Design review of a minibinder against Listeria monocytogenes phospholipase C

A loop isoleucine stood out at this site on phospholipase C from Listeria monocytogenes serovar 1/2a, with aromatic side chains from two binder helices gathered around it. The structures and outcomes described here were all predicted by computation, and none was tested experimentally.

Target sequence: WSADNPTNTDVNTHYWLFKQAEKILAKDVNHMRANLMNELKKFDKQIAQGIYDADHKNPYYDTSTFLSHFYNPDRDNTYLPGFANAKITGAKYFNQSVTDYREGKFDTAFYKLGLAIHYYTDISQPMHANNFTAISYPPGYHCAYENYVDTIKHNYQATEDMVAKRFCSDDVKDWLYENAKRAKADYPKIVNAKTKKSYLVGNSEWKKDTVEPTGARLRDSQQTLAGFLEFWSKKTNE

Starting binder: MTEEELRAGARALRDLFRAFYEAGSDSPDAIRYYSARAERILEKYGATWDELLDGIYELSEER

Backbone model:
């Protein structure tokens, strides 16, 4: 997904997904969600900065290679073996965020939550869940897809029937794994012989072919992120 | 494509990824340079992207 401005949702799908997850949590407020929502609002600047910095700043963007932003759940890897992947790095910042929160270091806790959100939502993107990078063939398709998503995501905003989706685990690595599995299942719908050929010849058929699976991914991603925020809140209160 | 050709293509793509990591740049020129070399690897071995990525994984399992 894109993250080209800290708070402009038009060019930041990571932050846009976070805002949709907040809308989903706000619909069915209980005592725990009310406290979480107040804190997410209070520290929105720190969260947005963490989401943004994951794509723009060392060590988070791996010296412009984004190695830690990819995770194939069937290979348990990123696109170069032996390097940290989005499961490992997402779990790292999630756990550090929980620790900082428990120590009363709220500015850094919510900044690191923003980092964790970025890695979690990256592997809700099918290309990131199958190690299809910016230099993958055909060149430019990864970036073109993410730019296309920026033009259509407003059609897939949170609705009244959307709920937080949960994974049955107390281990954040299992949440990252299961989230990536859902994204990878949609990879063949986004990256296949037909969509690659359409992109290469310069027609718009790949956009038409990917719009429905992209909409499904965006709706699922909002709901699993809402669950991830609740899971984080639970971990901060243990 | 033979298993030996797959392994050779996978090693070539893996080595290209290492070079990209070591260069530490995502400038438009860097992306063009590494993307062009990745494409030449696919053409040389008659391989798909997914075939070579799986080959890289299988190389790591042989250790």
């Amino acid at each position: 997904w894109s993250a080209d401005n800290p708070t402009n949702t038009d060019v930041n799908t990571h932050y846009w997904l976070f805002k949709q997850a907040e809308k989903i949590l706000a619909k069915d407020v209980n005592h725990m969600r009310a406290n979480l929502m107040n804190e997410l609002k209070k520290f929105d600047k720190q969260i947005a900065q963490g989401i943004y910095d994951a794509d723009h700043k060392n060590p988070y963007y791996d010296t412009s290679t984004f190695l830690s932003h990819f995770y194939n759940p069937d290979r348990d890897n990123t696109y170069l073996p032996g390097f940290a992947n989005a499961k490992i790095t997402g779990a790292k910042y999630f756990n550090q965020s929980v620790t900082d929160y428990r120590e009363g270091k709220f500015d850094t806790a919510f900044y690191k939550l923003g980092l964790a959100i970025h890695y979690y939502t990256d592997i809700s993107q099918p290309m990131h869940a199958n190690n299809f990078t910016a230099i993958s063939y055909p060149p430019g398709y990864h970036c073109a897809y993410e730019n296309y998503v920026d033009t259509i995501k407003h059609n897939y905003q949170a609705t009244e029937d959307m709920v937080a989706k949960r994974f049955c685990s107390d281990d954040v690595k299992d949440w990252l794994y299961e989230n990536a599995k859902r994204a990878k299942a949609d990879y063949p719908k986004i990256v296949n012989a037909k969509t690659k050929k359409s992109y290469l010849v310069g027609n718009s058929e790949w956009k038409k072919d990917t719009v429905e699976p992209t909409g499904a991914r965006l709706r699922d991603s909002q709901q699993t992120l809402a669950g991830f925020l609740e899971f984080w809140s639970k971990k901060t209160n243990e | 494509m033979t298993e030996e050709e797959l392994r050779a293509g996978a090693r070539a793509l893996r080595d290209l990824f290492r070079a990209f990591y070591e260069a530490g740049s995502d400038s438009p020129d860097a992306i063009r340079y590494y993307s062009a070399r990745a494409e030449r690897i696919l053409e040389k071995y008659g391989a798909t992207w997914d075939e070579l990525l799986d080959g890289i994984y299988e190389l790591s399992e042989e250790r």

The binder had 63 residues in three helices, so any higher residue number below belongs to the target. Helix 1 lay against that isoleucine, Ile135, and the target's Thr65, Leu67, Tyr79, Leu80 and Phe83. Helix 2 met Ile135, Tyr137 and Pro139, while helix 3 reached Arg75, Pro81, Asn131 and Ser136. Each variant was built on the current lead, initially the starting design.

1. With isoleucine in place of Ser35, the target was predicted to be bound worse than by the current lead. The helix 2 serine had rested against the target's Pro139. A branched side chain may have crowded that spot, but the variant had no reliable pose to inspect.

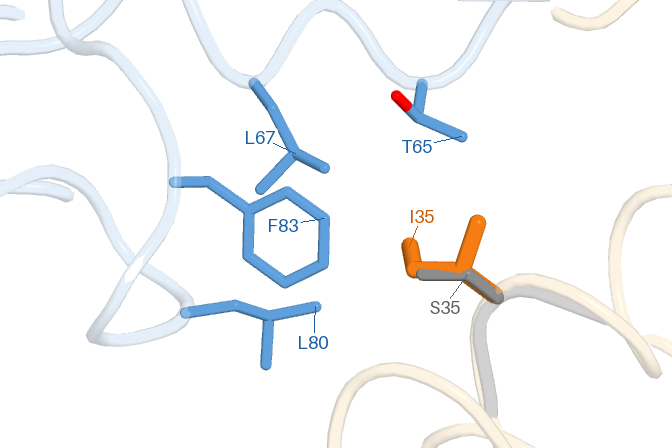
Isoleucine (orange) in place of Ser35 (gray), with the old binder overlaid on the new pose and target Thr65, Leu67, Leu80 and Phe83 in blue. In every panel, a dashed line is a polar contact in that particular model; the text counts only contacts that most of the models share.

2. Predicted binding with asparagine in place of Ser35 and phenylalanine in place of both Glu39 and Trp49 was reduced. The original residues had met the target's Pro139, Tyr137 and Ser136, respectively. The new placement was uncertain, and no single substitution could be blamed.

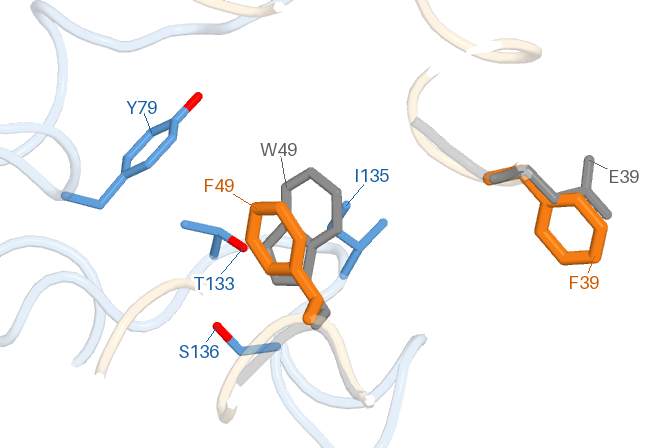
Phenylalanines in place of Trp49 and Glu39, overlaid on the new pose, with target Tyr79, Thr133, Ile135 and Ser136.

3. Introducing tyrosine in place of Ser35 decreased predicted affinity. No dependable pose emerged, so a shortage of room for the ring beside the target's Pro139 remained conjecture.

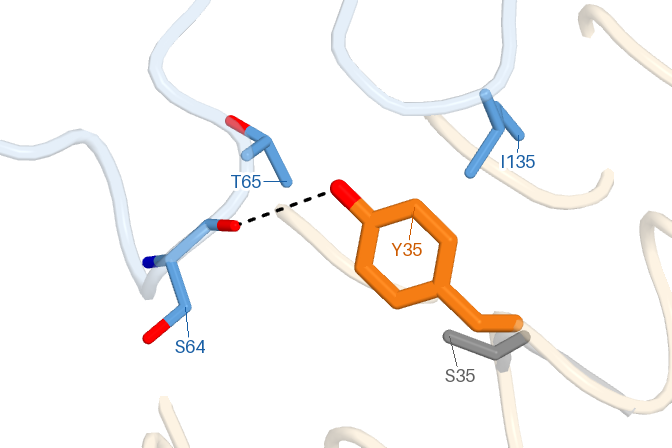
Tyrosine in place of Ser35, overlaid on the new pose, with target Ser64, Thr65 and Ile135.

4. The sequence containing phenylalanine in place of Trp49 was predicted to bind more loosely. This helix 3 tryptophan had touched and hydrogen-bonded to the target's Ser136. Phenylalanine lacks the indole NH, which may have mattered, though the pose was too uncertain to tell.

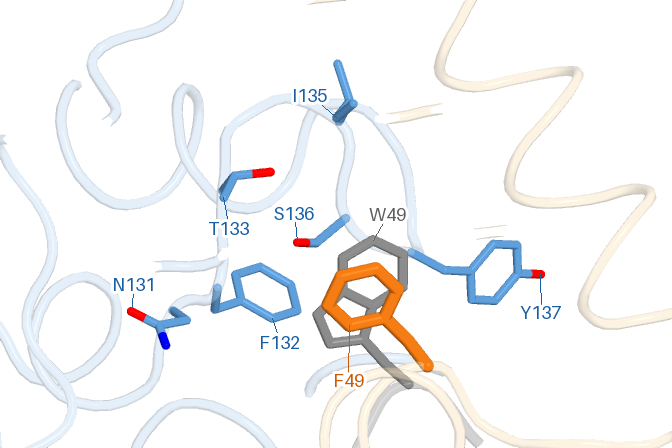
Phenylalanine in place of Trp49, with target Asn131, Phe132 and Ser136.

5. With tyrosine in place of Arg18, arginine in place of Leu42 and glutamine in place of Trp49, the target was predicted to be bound about as well as before. The old side chains had met the target's Leu80, Tyr137 and Ser136. Without a trustworthy pose, the tolerance went unexplained, and the starting design remained the current lead.

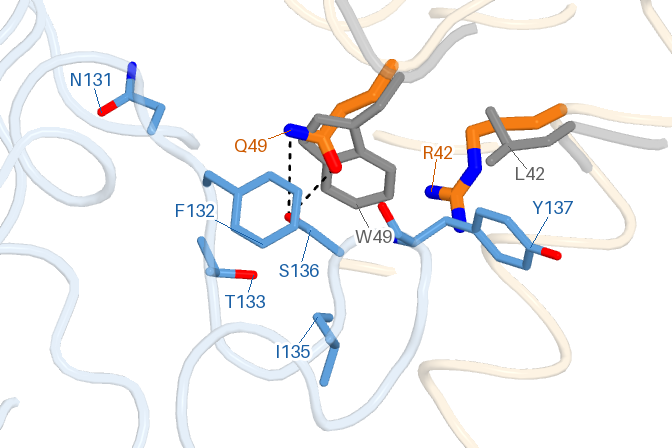
Glutamine in place of Trp49 and arginine in place of Leu42, with target Asn131, Ser136 and Tyr137.

6. Modelled binding with tryptophan in place of Phe20 improved. The larger ring on helix 1 kept the contacts with the target's Thr65 and Ile135 and also reached Tyr79, plausibly filling the space between loops better in this design. The variant became the current lead.

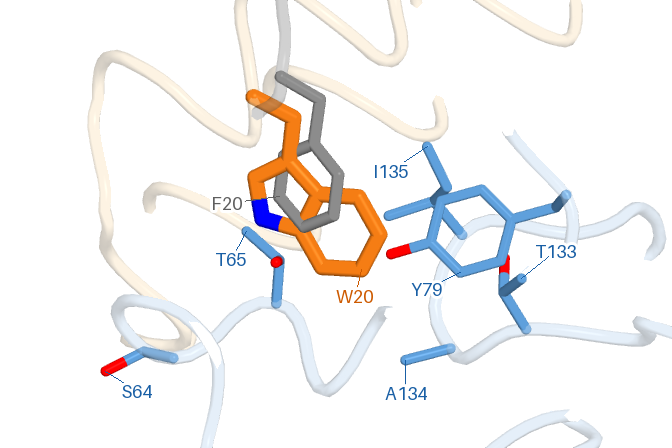
Tryptophan in place of Phe20, with target Thr65, Tyr79 and Ile135.

7. Introducing leucine in place of Trp20, glutamate in place of Tyr21 and methionine in place of Ser35 decreased computed affinity. Leu20 touched the target's Phe66 instead of Thr65, Tyr79 and Ile135. Glu21 made new hydrogen bonds but lost Phe83, while Met35 added Gly140. The lost aromatic packing may have outweighed these gains.

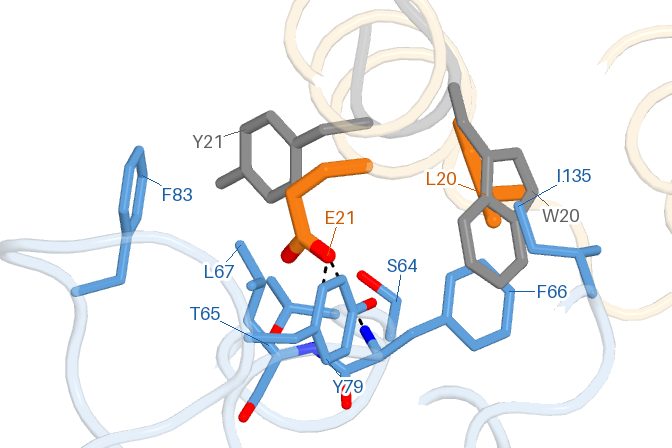
Glutamate in place of Tyr21 and leucine in place of Trp20, with target Thr65, Phe66, Leu67 and Phe83.

8. The sequence containing valine in place of Gly24, lysine in place of Ser35 and methionine in place of Glu39 was predicted to bind about as tightly. In a shifted pose, Val24 and Lys35 made no lasting contact, Met39 met the target's Ile135 and Pro139 instead of Tyr137, and Trp20 left Tyr79 and Ile135. Gains and losses may have cancelled, and the variant was not kept.

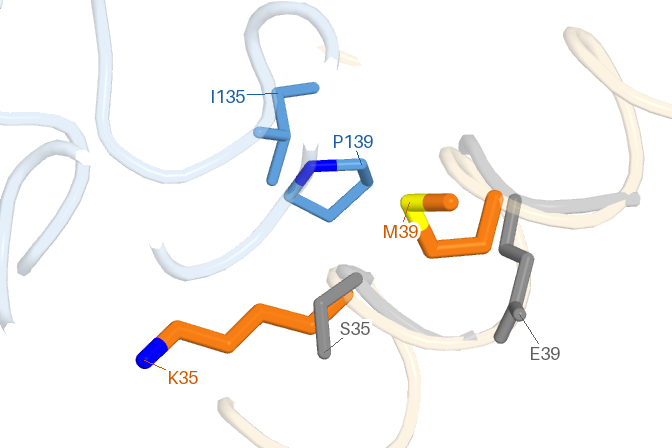
Methionine in place of Glu39 and lysine in place of Ser35, overlaid on the new pose, with target Ile135 and Pro139.

9. With leucine in place of Phe17, asparagine in place of Asp26 and glutamine in place of Leu53, the target was predicted to be bound far better. Leu17 retained the target's Tyr79, Leu80 and Ile135, and Asn26, in a binder loop, added Phe66. Where Leu53 had only grazed Tyr79, glutamine packed against it and hydrogen-bonded to its backbone. The binder's Asp50 also gained a hydrogen bond to Tyr187. The credit could not be divided, and all three substitutions were carried forward.

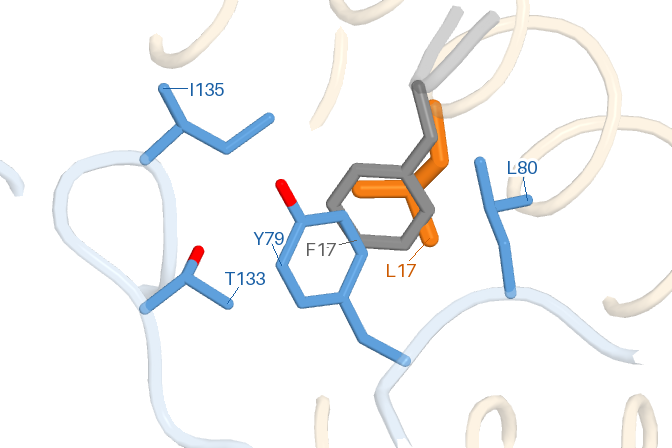
Leucine in place of Phe17, with target Tyr79, Leu80 and Ile135.

10. Predicted binding with glutamate in place of Ala12, serine in place of Ala19 and proline in place of Tyr21 was reduced. Positions 12 and 19 made no stable contact before or after. Proline kept the target's Thr65 but lost Leu67 and Phe83, and, lacking a backbone NH, may also have disturbed helix 1.

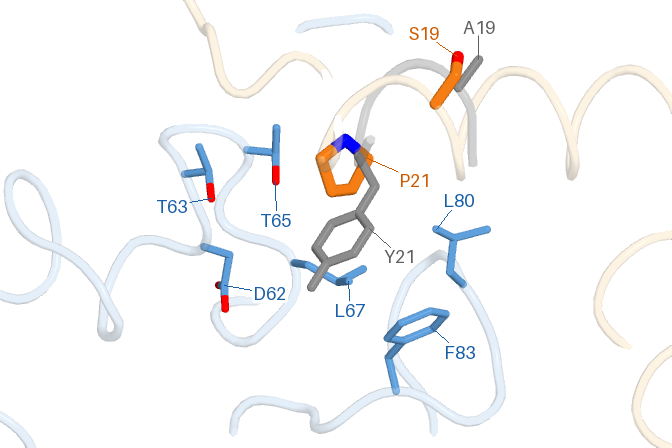
Proline in place of Tyr21 and serine in place of Ala19, with target Thr65, Leu67 and Phe83.

11. Introducing asparagine in place of Leu6 left expected affinity about unchanged. Neither side chain engaged the target from this early part of helix 1, and the leucine stayed.

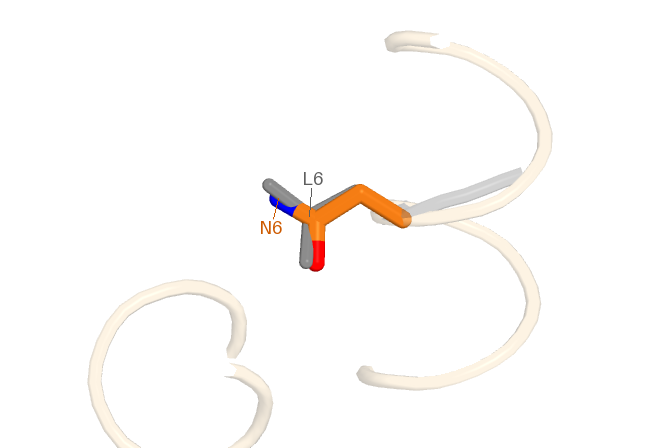
Asparagine in place of Leu6, with no target residue near enough to draw.

12. The sequence containing valine in place of Trp49, phenylalanine in place of Asp50 and leucine in place of Gln53 was predicted to bind far more loosely. These helix 3 positions had hydrogen-bonded to the target's Ser136 and Tyr187 and the backbones of Asn131 and Tyr79. The nonpolar replacements could form none of those bonds, which may explain why the binder adopted a different pose.

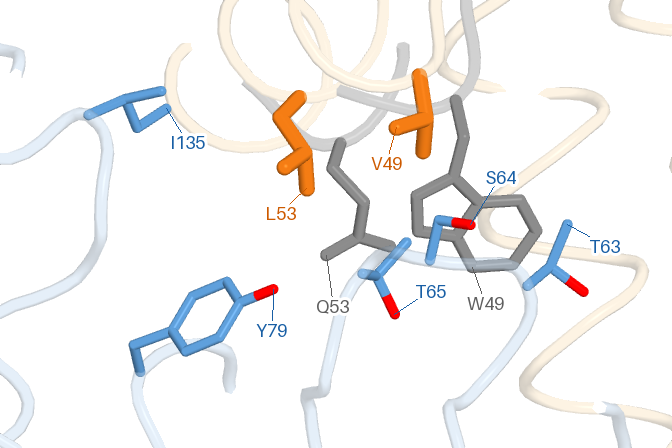
Valine in place of Trp49 and leucine in place of Gln53, overlaid on the new pose, with target Ser64, Thr65 and Tyr79.

13. With lysine in place of Trp20, the target was predicted to be bound worse. Lysine kept the target's Ile135 but lost Thr65, Tyr79 and Thr133, suggesting that a slender, charged chain could not cover the surface as a ring did.

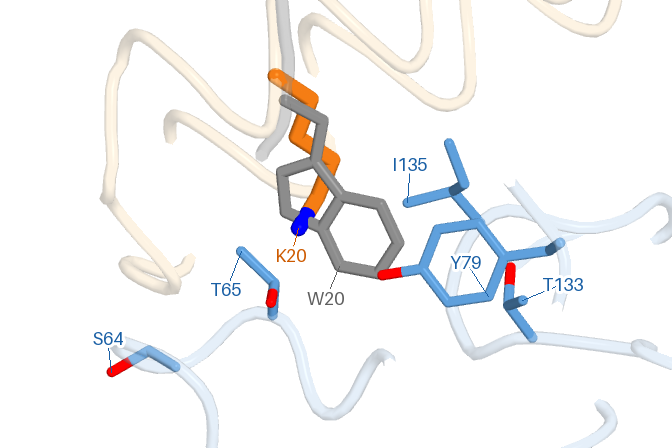
Lysine in place of Trp20, with target Thr65, Tyr79, Thr133 and Ile135.

14. Computed binding with lysine in place of Tyr21, valine in place of Ala38 and alanine in place of Glu43 improved. Lys21 kept the target's Leu67 and Phe83 and exchanged Thr65 for Leu80, presumably using its hydrocarbon stem. Val38 settled against Ile135, which alanine had only brushed, while position 43 stayed off the interface. All three were carried forward, their separate effects unknown.

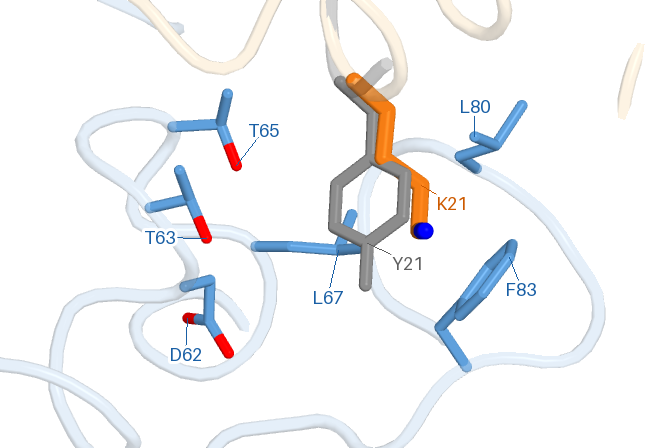
Lysine in place of Tyr21, with target Leu67, Leu80 and Phe83.

15. Introducing leucine in place of Lys21 slightly increased predicted affinity. Leucine kept the target's Leu67, Leu80 and Phe83 and added Thr65. An uncharged side chain probably suited this hydrophobic patch a little better, and it joined the current lead.

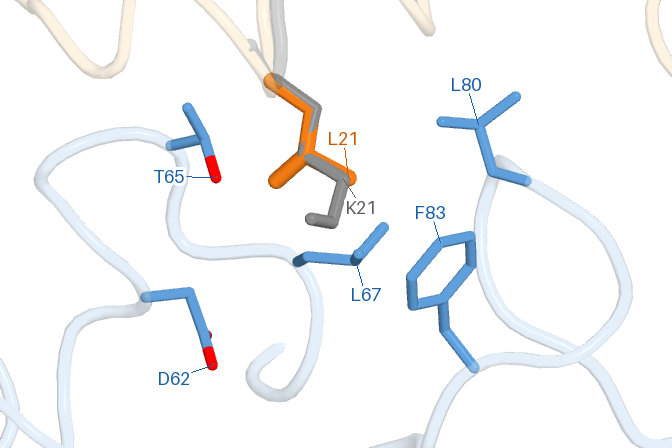
Leucine in place of Lys21, with target Thr65, Leu67, Leu80 and Phe83.

16. The sequence containing valine in place of Tyr34 was predicted to bind more loosely. Valine still touched the target's Ile135, but the binder's Val38 no longer did, and Leu17 and Leu21 lost Tyr79 and Leu80, respectively. The helix 2 ring may have supported the surrounding packing.

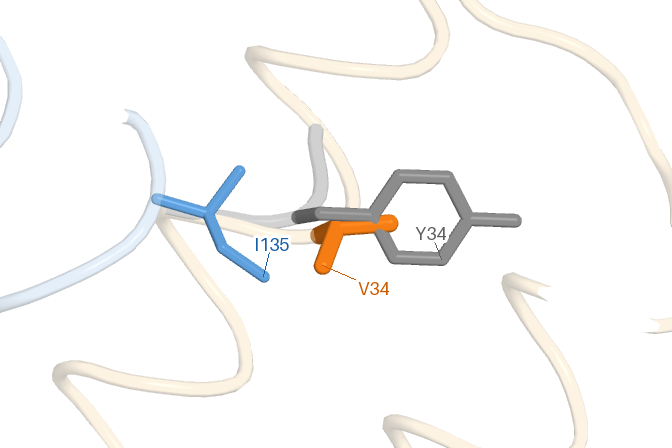
Valine in place of Tyr34, with target Ile135.

17. With methionine in place of Gln53, the target was predicted to be bound better. Methionine gave up the backbone hydrogen bond but still lay against the target's Tyr79. Further along helix 3, the binder's Tyr57 gained a hydrogen bond to Asn131, and its Glu61 a salt bridge with Arg75. Flexible reach may have mattered more than polarity at position 53, and methionine was kept.

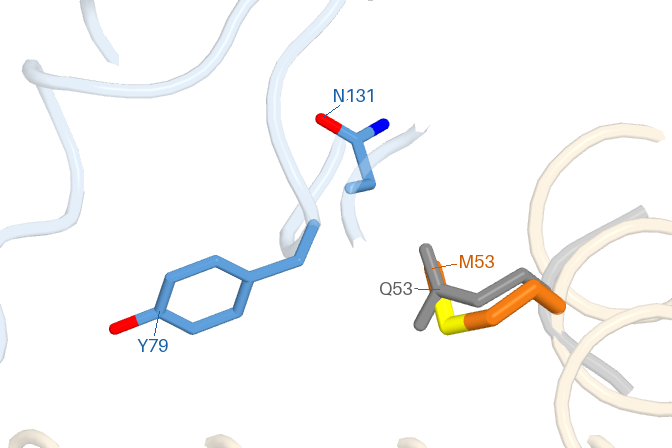
Methionine in place of Gln53, with target Tyr79 and Asn131.

18. Modelled binding with tyrosine in place of Leu21 was essentially unchanged. Both covered the target's Leu67, Leu80 and Phe83, so the patch apparently accepted either an aromatic or an aliphatic partner. Leucine was retained.

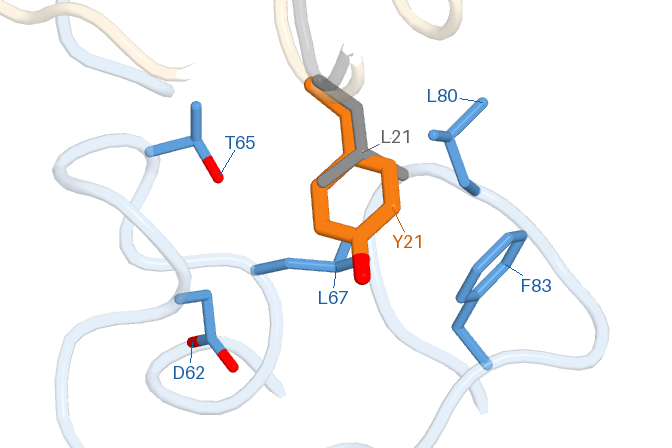
Tyrosine in place of Leu21, with target Leu67, Leu80 and Phe83.

19. Introducing phenylalanine in place of Trp20 left predicted affinity about the same. The smaller ring held the target's Thr65 and Ile135 but lost Tyr79 and Thr133. Substitutions adopted since variant 6 may have made the extra reach less important. Tryptophan stayed.

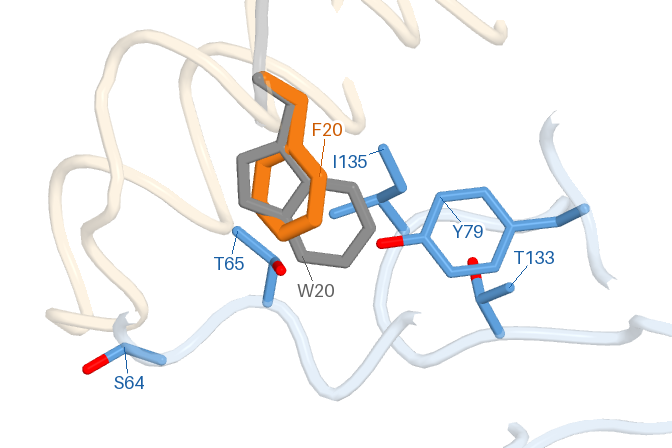
Phenylalanine in place of Trp20, with target Thr65, Tyr79, Thr133 and Ile135.

The best design was variant 17, predicted to bind far better than the start. It carried the new residues Leu17, Trp20, Leu21, Asn26, Val38, Ala43 and Met53.

Final binder: MTEEELRAGARALRDLLRAWLEAGSNSPDAIRYYSARVERILAKYGATWDELMDGIYELSEER

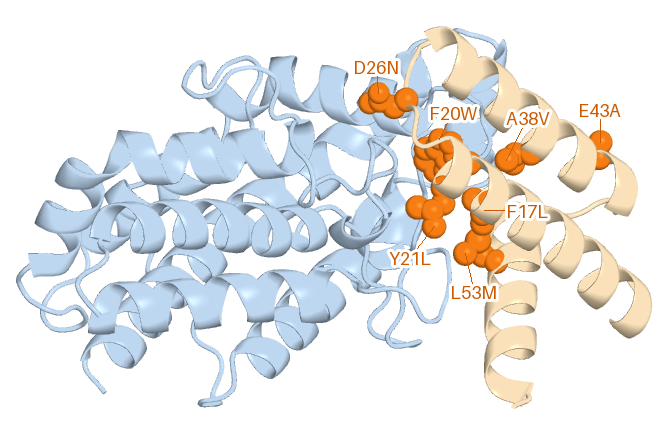
The final complex, with the target pale blue, the binder pale orange and side chains that differ from the start as orange spheres.

The predictions favored hydrophobic cover over the target's Ile135 and Tyr79 and the patch formed by Leu67, Leu80 and Phe83. On binder helix 1, that meant a nonpolar residue at 17, an aromatic ring at 20 and leucine or tyrosine at 21. On helix 2, they favored tyrosine at 34 and a small serine at 35, with valine at 38 supported only as part of a combination. On helix 3, they favored methionine at 53 against Tyr79, alongside hydrogen-bonding residues at 49 and 50. The binder's Tyr57, Glu58 and Glu61 supplied further polar contacts with the target's Asn131 and Arg75, but were never varied.

As single substitutions, the predictions disfavored lysine at 20, valine at 34, isoleucine or tyrosine at 35 and phenylalanine at 49. Proline and glutamate at 21 were suspect, though tried only in combinations. The change they most strongly disfavored was removing the hydrogen-bonding side chains at 49, 50 and 53 together.